The starting design was a nanobody modelled against a bacterial DUF1064 domain-containing protein, with its binding loops (CDRs) and part of its framework lying along a target helix.

Target sequence: MNATERDYGLLLEARKRAGEIAEYHFEALTLLLAADTRYTPDFFVVLAGGECELHEVKGFYRDDAKVKAQVCARLYPFRVKVVRRDGKGWTIEEVRP

Starting nanobody, numbered sequentially along the chain: EVQLQESGGGLVQAGGSLRLSCAASGSISDFDLLGWYRQAPGKQREVVAVILSSGSIDYVDSVKGRFTISRDNAKNTVYLQMNSLKPEDTAVYYCNVYRAELGKSAEWGKGTLVTVSS

Here is the predicted structure of the unmutated complex.
């Protein structure tokens, strides 16, 4: 877990303590995308209403993890969100399937 | 273990300012998350502002540019400076702290009521 992932995890903890989300778990799932291609999202998040999301914490990179998040969003019934540090806060982008 | 007491709330007109204080019974320097939360009548508690383990600060969008969270480790106190207050900021404000290594946070205090009249 890198420093950015740790910070985002603490933000999720604050949201859980407020009651905005029910649960979050770091690297809880590894999903098969192809025969030899696997993807472990940074966070599995359960919203207060029960809906589940996958959050990928990224810096300002376009790497294989972003491509994997896009494929994941097409193959699985989870909303996938890419989360980036953005100055004083965070930018969240939903990945279109 | 650590006890928290919020203070500084009150009645204020829109556009006004208040400074909230959160006094801790022990050291706050070792916590990974220090935060202010609020709960308006009939609504769910929400995160307002947090200081994260890196020293980074995050705010809910509705208060950005108006509220400032800060800490004074020597006084074991967390602050929330609230400027340009709006009626929608009316809520009971709570502070809390969390230490990831122990998986523990303080119990919620009674909070401090902020009422912003139009």
């Amino acid at each position: 877990m890198n420093a950015t992932e740790r910070d985002y995890g603490l933000l999720l903890e604050a949201r859980k303590r407020a009651g905005e989300i029910a649960e979050y778990h770091f690297e809880a799932l590894t999903l098969l995308l192809a025969a030899d291609t696997r993807y472990t999202p940074d966070f599995f998040v359960v919203l207060a209403g029960g809906e589940c999301e996958l959050h990928e914490v990224k810096g300002f990179y376009r790497d294989d993890a972003k491509v994997k998040a896009q494929v994941c969003a097409r193959l699985y019934p989870f909303r996938v969100k890419v989360v980036r540090r953005d100055g004083k806060g965070w930018t969240i982008e939903e990945v279109r399937p | 273990e650590v006890q928290l007491q919020e203070s500084g709330g009150g009645l204020v007109q829109a556009g006004g300012s208040l400074r909230l204080s959160c006094a801790a019974s022990g050291s706050i320097s070792d916590f990974d998350l220090l935060g202010w939360y609020r709960q308006a009548p009939g609504k769910q508690r929400e995160v307002v502002a947090v200081i994260l383990s890196s020293g980074s600060i995050d705010y809910v969008d509705s208060v950005k540019g108006r509220f400032t969270i800060s800490r004074d480790n020597a006084k074991n106190t967390v602050y929330l400076q609230m400027n340009s207050l709006k009626p929608e900021d009316t809520a009971v404000y709570y502070c809390n702290v969390y230490r990831a290594e122990l998986g523990k946070s303080a119990e919620w205090g009674k909070g401090t009521l902020v009422t912003v009249s139009s």

CDR1 rested against target Leu10, Glu13 and Ala14, CDR2 met Asp7, Leu10 and the strand residue Arg85, and CDR3 reached Leu10, Glu13 and Arg17. The framework covered the helix end, from target Ala14 to the loop at Glu20. All structures and outcomes here were computed from predicted interfaces rather than measured. Each variant added swaps to the baseline, the best design so far, and was dropped unless it ranked higher.

Asp32Lys + Ser53Ala gave a large predicted loss. The variant could not be placed reliably on the target. Binder Asp32 had rested against target Leu10, while Ser53 grazed Arg6, Asp7 and Leu10. A lysine near that arginine may have been repelled.

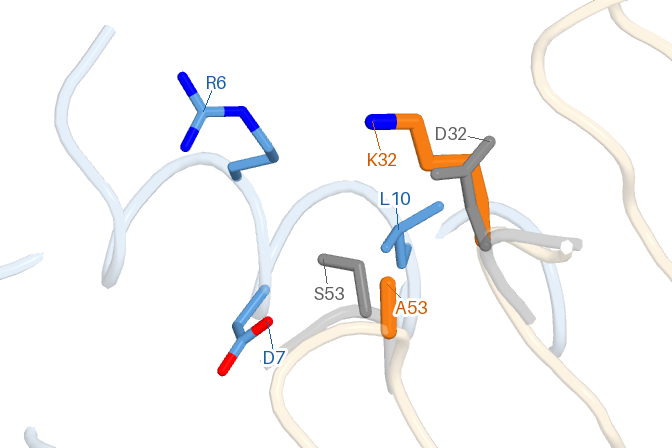
Asp32Lys + Ser53Ala overlaid on the baseline pose near target Arg6, Asp7 and Leu10, with old side chains gray, new ones orange and target residues blue. The close-ups each come from a single predicted structure, whose polar contacts are dashed; some don't hold up in repeat predictions, and the text doesn't count them.

Ser54Asn + Asp58Gly came out far behind in the prediction, with no dependable pose. In CDR2, Ser54 had hydrogen-bonded to target Asp7, and Asp58 had brushed Leu11 and Lys88 to Trp90. Glycine may have loosened this region, though neither swap was tested alone.

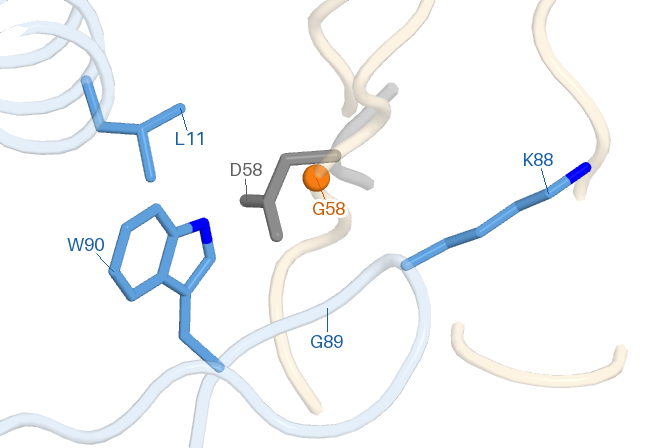
Asp58Gly beside target Leu11, Lys88, Gly89 and Trp90.

Asp32Gly + Leu33Gln was far inferior by the score. Its placement was uncertain too. These CDR1 residues had covered target Leu10, Glu13 and Ala14, and removing one side chain while making the other polar plausibly suited that largely nonpolar patch poorly.

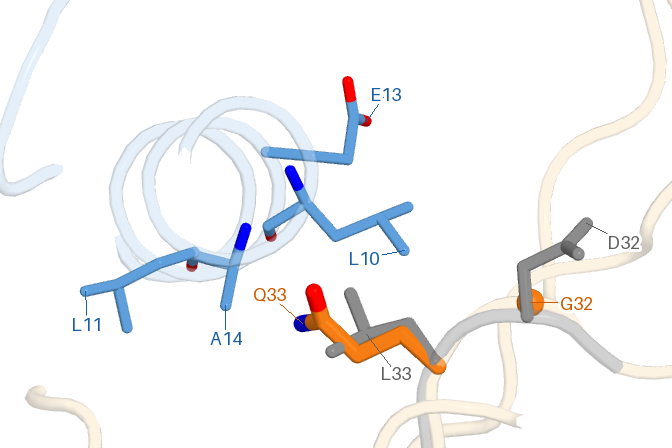
Asp32Gly + Leu33Gln overlaid on the baseline pose near target Leu10, Glu13 and Ala14.

Leu52Tyr + Ala100Glu produced a predicted gain and became the baseline. Tyrosine kept leucine's contacts with target Asp7 and Leu10, reached Leu11 and hydrogen-bonded to Trp90. In CDR3, Glu100 formed a salt bridge with target Arg6, where alanine had made no lasting contact. Either swap could have contributed.

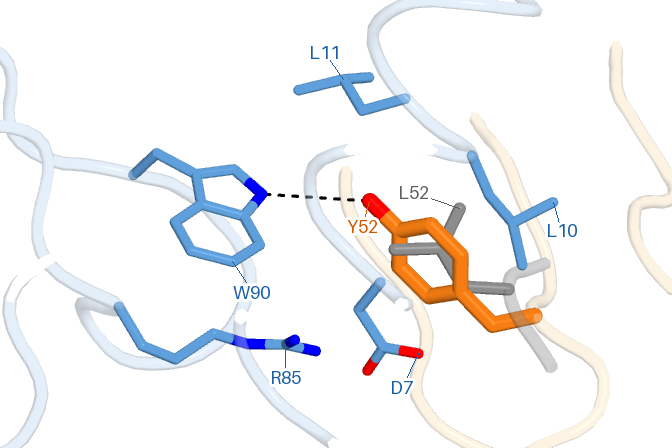
Leu52Tyr among target Asp7, Leu10, Leu11 and Trp90.

Asp32Arg + Tyr52Asp was predicted to destabilize the complex severely. Both new residues still touched target Leu10, but Arg32 sat near target Arg6 and Asp52 near target Asp7. This like-charge crowding, along with the loss of tyrosine's contacts with Leu11 and Trp90, probably explained the result.

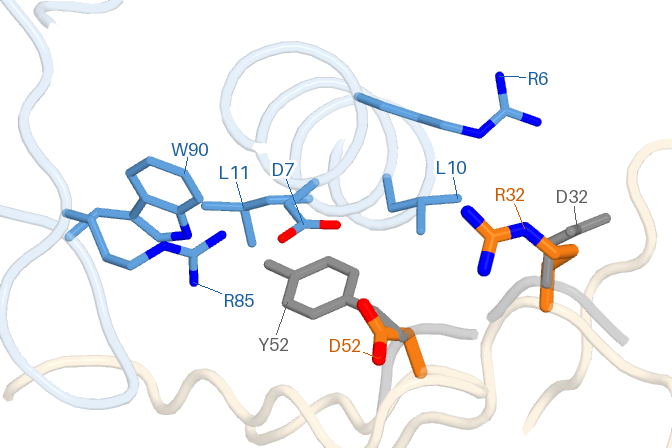
Asp32Arg + Tyr52Asp near target Arg6, Asp7 and Leu10.

Val50Phe + Tyr52Lys + Ser105Asp ranked lower. Phe50 made fuller contact with target Ala14, and Lys52 and Asp105 formed salt bridges with target Asp7 and Arg17, respectively. However, Lys52 also approached target Arg85 and gave up Leu11 and Trp90, which may have outweighed the new pairings.

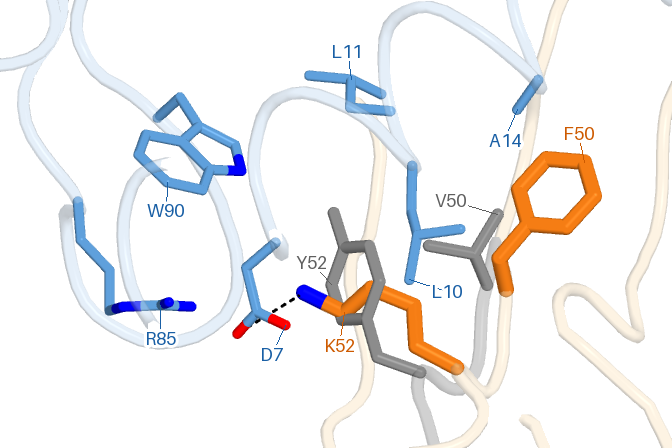
Val50Phe + Tyr52Lys near target Asp7, Ala14, Arg85 and Trp90.

Leu33Met + Tyr98Val + Lys104Arg led to a predicted loss. Methionine preserved leucine's contacts, and position 104 had hardly engaged the target. Tyr98 had spanned target Leu10, Glu13 and Arg17, whereas valine reached only Glu13, making reduced helix coverage a likely cause. Binder Tyr52 also lost target Leu11 and Trp90.

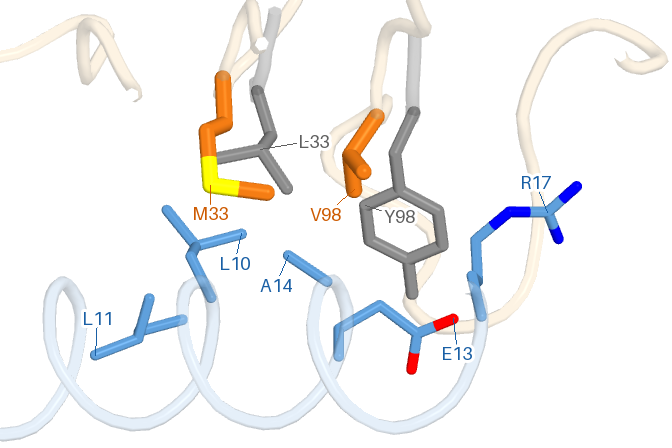
Leu33Met + Tyr98Val against target Leu10, Glu13, Ala14 and Arg17.

Tyr52Lys + Tyr98Lys fell far behind in the prediction, and no credible binding arrangement emerged. Both tyrosines had lain against target Leu10, and flexible, charged lysines were presumably poor substitutes for their broad rings.

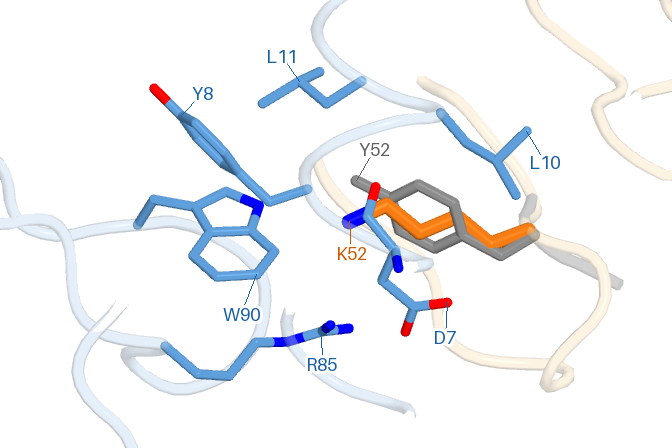
Tyr52Lys overlaid on the baseline pose near target Asp7, Leu10 and Trp90.

Leu33Tyr + Gly103Ile + Lys104Asp ranked much lower. Leu33 had contacted target Leu10 and Ala14, the Gly103 backbone had hydrogen-bonded to Arg17, and Lys104 had only skimmed that arginine. Added bulk may have been the problem, but the variant's pose was too uncertain to tell.

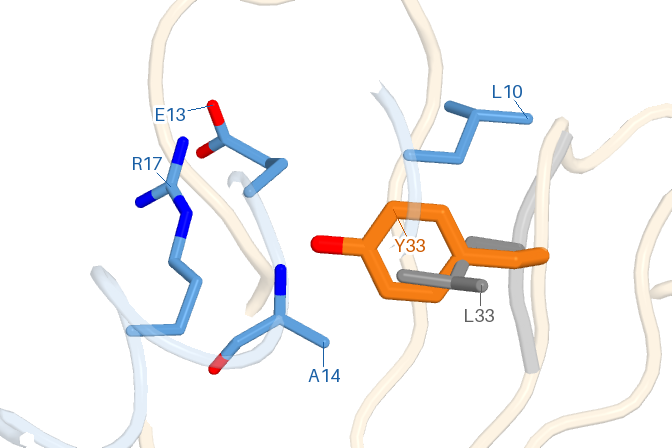
Leu33Tyr overlaid on the baseline pose near target Leu10 and Ala14.

Tyr52Leu + Glu100Ala + Gly103Asp left the score about level, so the baseline stayed. The two reversions removed the bonds to target Trp90 and Arg6. Asp103 formed a salt bridge with target Arg17, despite lying near Glu13, and may have compensated.

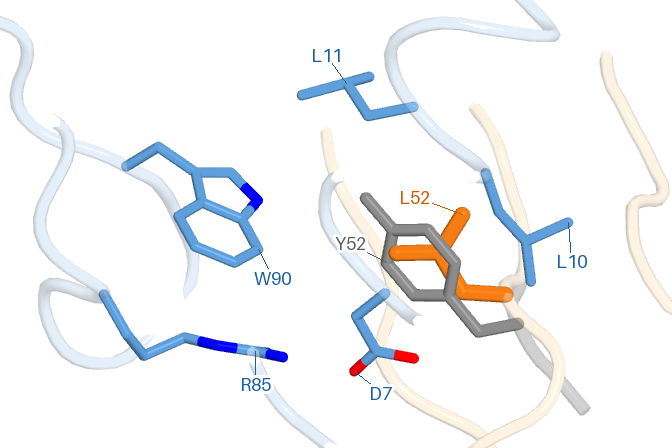
Tyr52Leu among target Asp7, Leu10, Leu11 and Trp90.

Tyr52Leu + Ser56Ile made little predicted difference and was not kept. Leucine retained target Asp7, Leu10 and Leu11 but lacked the hydrogen bond to Trp90. Ile56 lay against target Arg85, which serine now only grazed, so a gain in packing may have offset the lost bond.

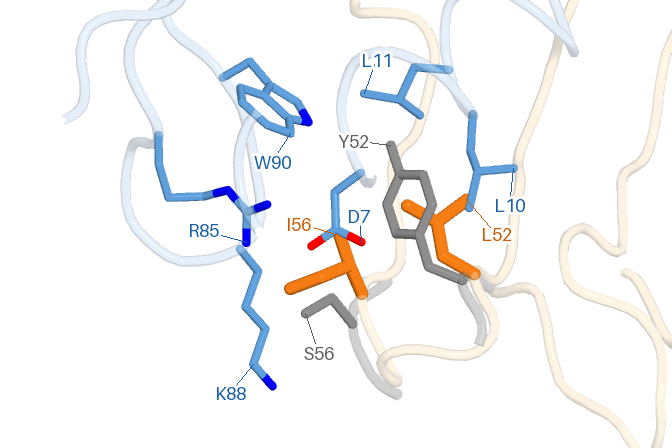
Tyr52Leu + Ser56Ile near target Leu11, Arg85 and Trp90.

Asp30Lys + Ile57Glu + Gly103Asp came out ahead in the prediction and was carried forward. Position 30 had no steady target contact before or after. Glu57 turned a marginal contact into a salt bridge with target Lys88, and Asp103 again paired with target Arg17, where glycine had offered a backbone hydrogen bond. Matching these exposed positive charges was the likely benefit.

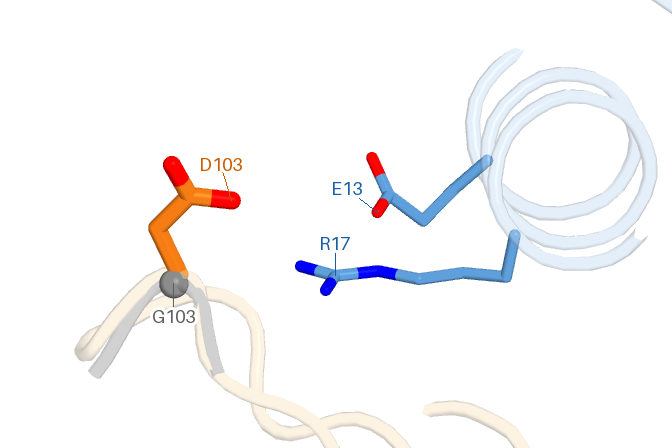
Gly103Asp beside target Glu13 and Arg17.

Tyr52Thr + Ser53Phe + Asp58Lys was inferior by the score. Thr52 hydrogen-bonded to target Asp7 but lost Leu11, and Phe53 traded a hydrogen bond to Arg6 for packing along the helix. Asp58 had formed a salt bridge with target Arg85 and hydrogen bonds to Gly89 and Trp90, whereas lysine touched only Leu11. Losing that network was a plausible cause.

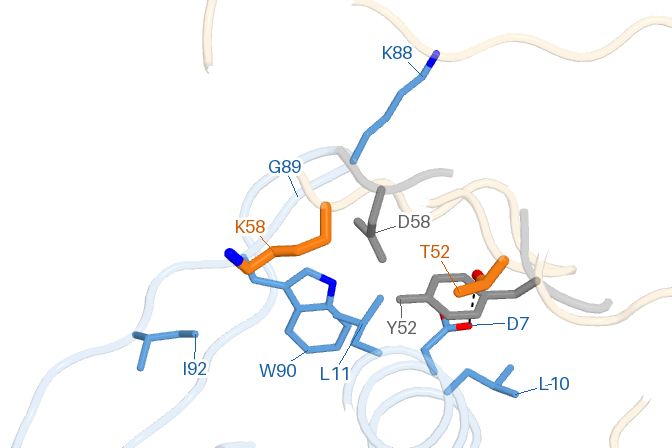
Tyr52Thr + Asp58Lys near target Asp7, Leu11, Gly89 and Trp90.

Asp103Glu + Ser105Glu ranked about even with the baseline, which was retained. Glu103 lost the salt bridge to target Arg17 but also escaped Glu13, and the two effects may have cancelled. Glu105 stayed against Arg17 without serine's hydrogen bond.

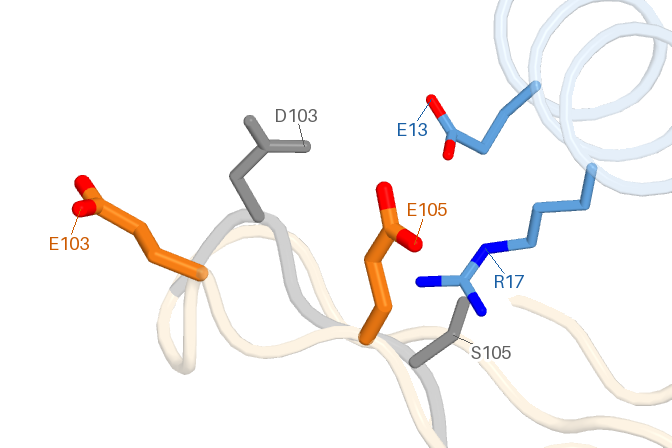
Asp103Glu + Ser105Glu near target Glu13 and Arg17.

Ile28Leu + Ser54Asp + Ser56Phe was predicted to stabilize the complex and became the new baseline. Position 28 remained out of contact, and Asp54 replaced a hydrogen bond to target Asp7 with an unfavorable charge pairing. Phe56 spread across target Arg85, Gly89 and Trp90, where serine had contributed little, so its ring was the most plausible source of the gain.

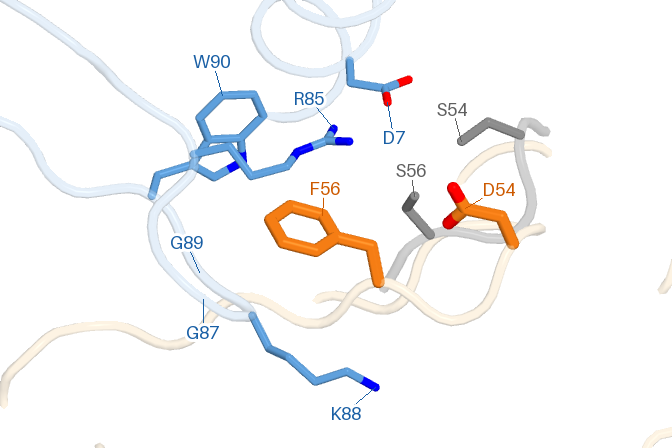
Ser54Asp + Ser56Phe near target Asp7, Arg85, Gly89 and Trp90.

Phe56Glu + Ser105Glu brought a predicted loss. Glu56 touched target Arg85 but left Gly89 and Trp90, and Glu105 again lacked the hydrogen bond to Arg17. Because Ser105Glu had appeared in a neutral variant, the missing ring was the likelier cause.

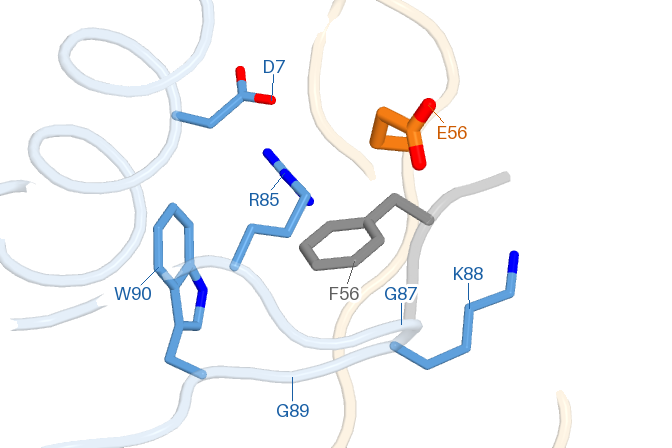
Phe56Glu beside target Arg85, Gly89 and Trp90.

Phe56Ser + Glu57Ile ranked lower. Ser56 only skimmed target Asp7 and Arg85. Glu57 had already lost its salt bridge to target Lys88 in the baseline, and isoleucine made similarly faint contact, so the result again pointed to the phenylalanine without isolating it.

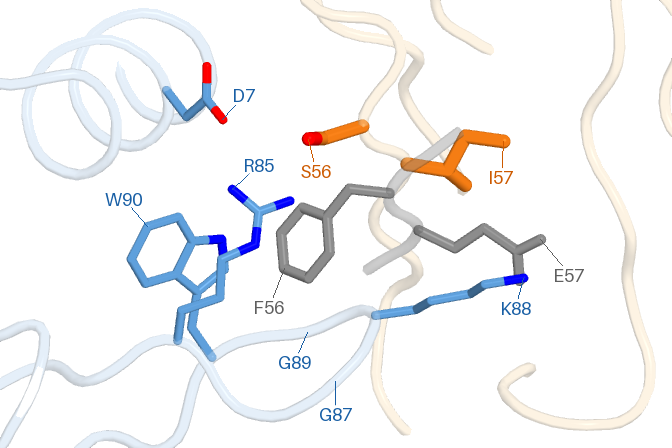
Phe56Ser + Glu57Ile near target Arg85, Lys88, Gly89 and Trp90.

The best design overall carried Ile28Leu + Asp30Lys + Leu52Tyr + Ser54Asp + Ser56Phe + Ile57Glu + Ala100Glu + Gly103Asp. It ranked far higher than the start, and its interface was predicted with confidence.

Final sequence: EVQLQESGGGLVQAGGSLRLSCAASGSLSKFDLLGWYRQAPGKQREVVAVIYSDGFEDYVDSVKGRFTISRDNAKNTVYLQMNSLKPEDTAVYYCNVYREELDKSAEWGKGTLVTVSS

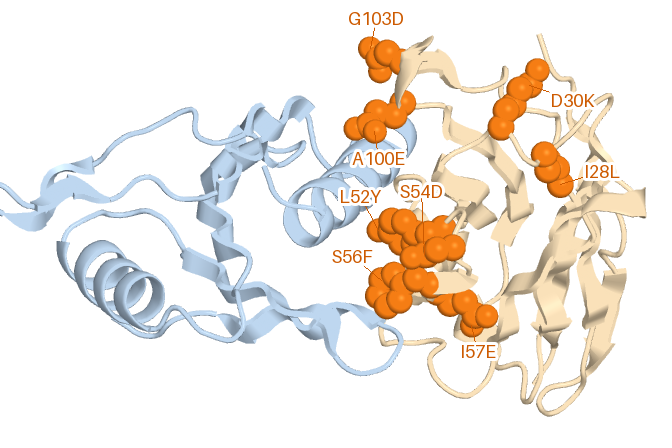
The final complex, with the target pale blue, the binder pale orange and side chains that differ from the start as orange spheres.

Overall, the predictions favored nonpolar cover for the target helix around Leu10, Leu11 and Ala14, supplied by binder Leu33, Tyr52 and Tyr98 together with framework Tyr37 and Val47. Leucine at 52 was tolerated alongside other swaps. They also favored an aromatic ring at binder position 56, over target Arg85, Gly89 and Trp90, with Asp58 hydrogen-bonding nearby. Acidic side chains suited the target's arginines, with binder Asp32 and Glu100 facing Arg6 and Asp103 facing Arg17. The changes to avoid, judged from combined swaps, were positive charge at binder position 32, charged residues at 52, loss of Asp58, and small or charged replacements for the rings at 56 and 98.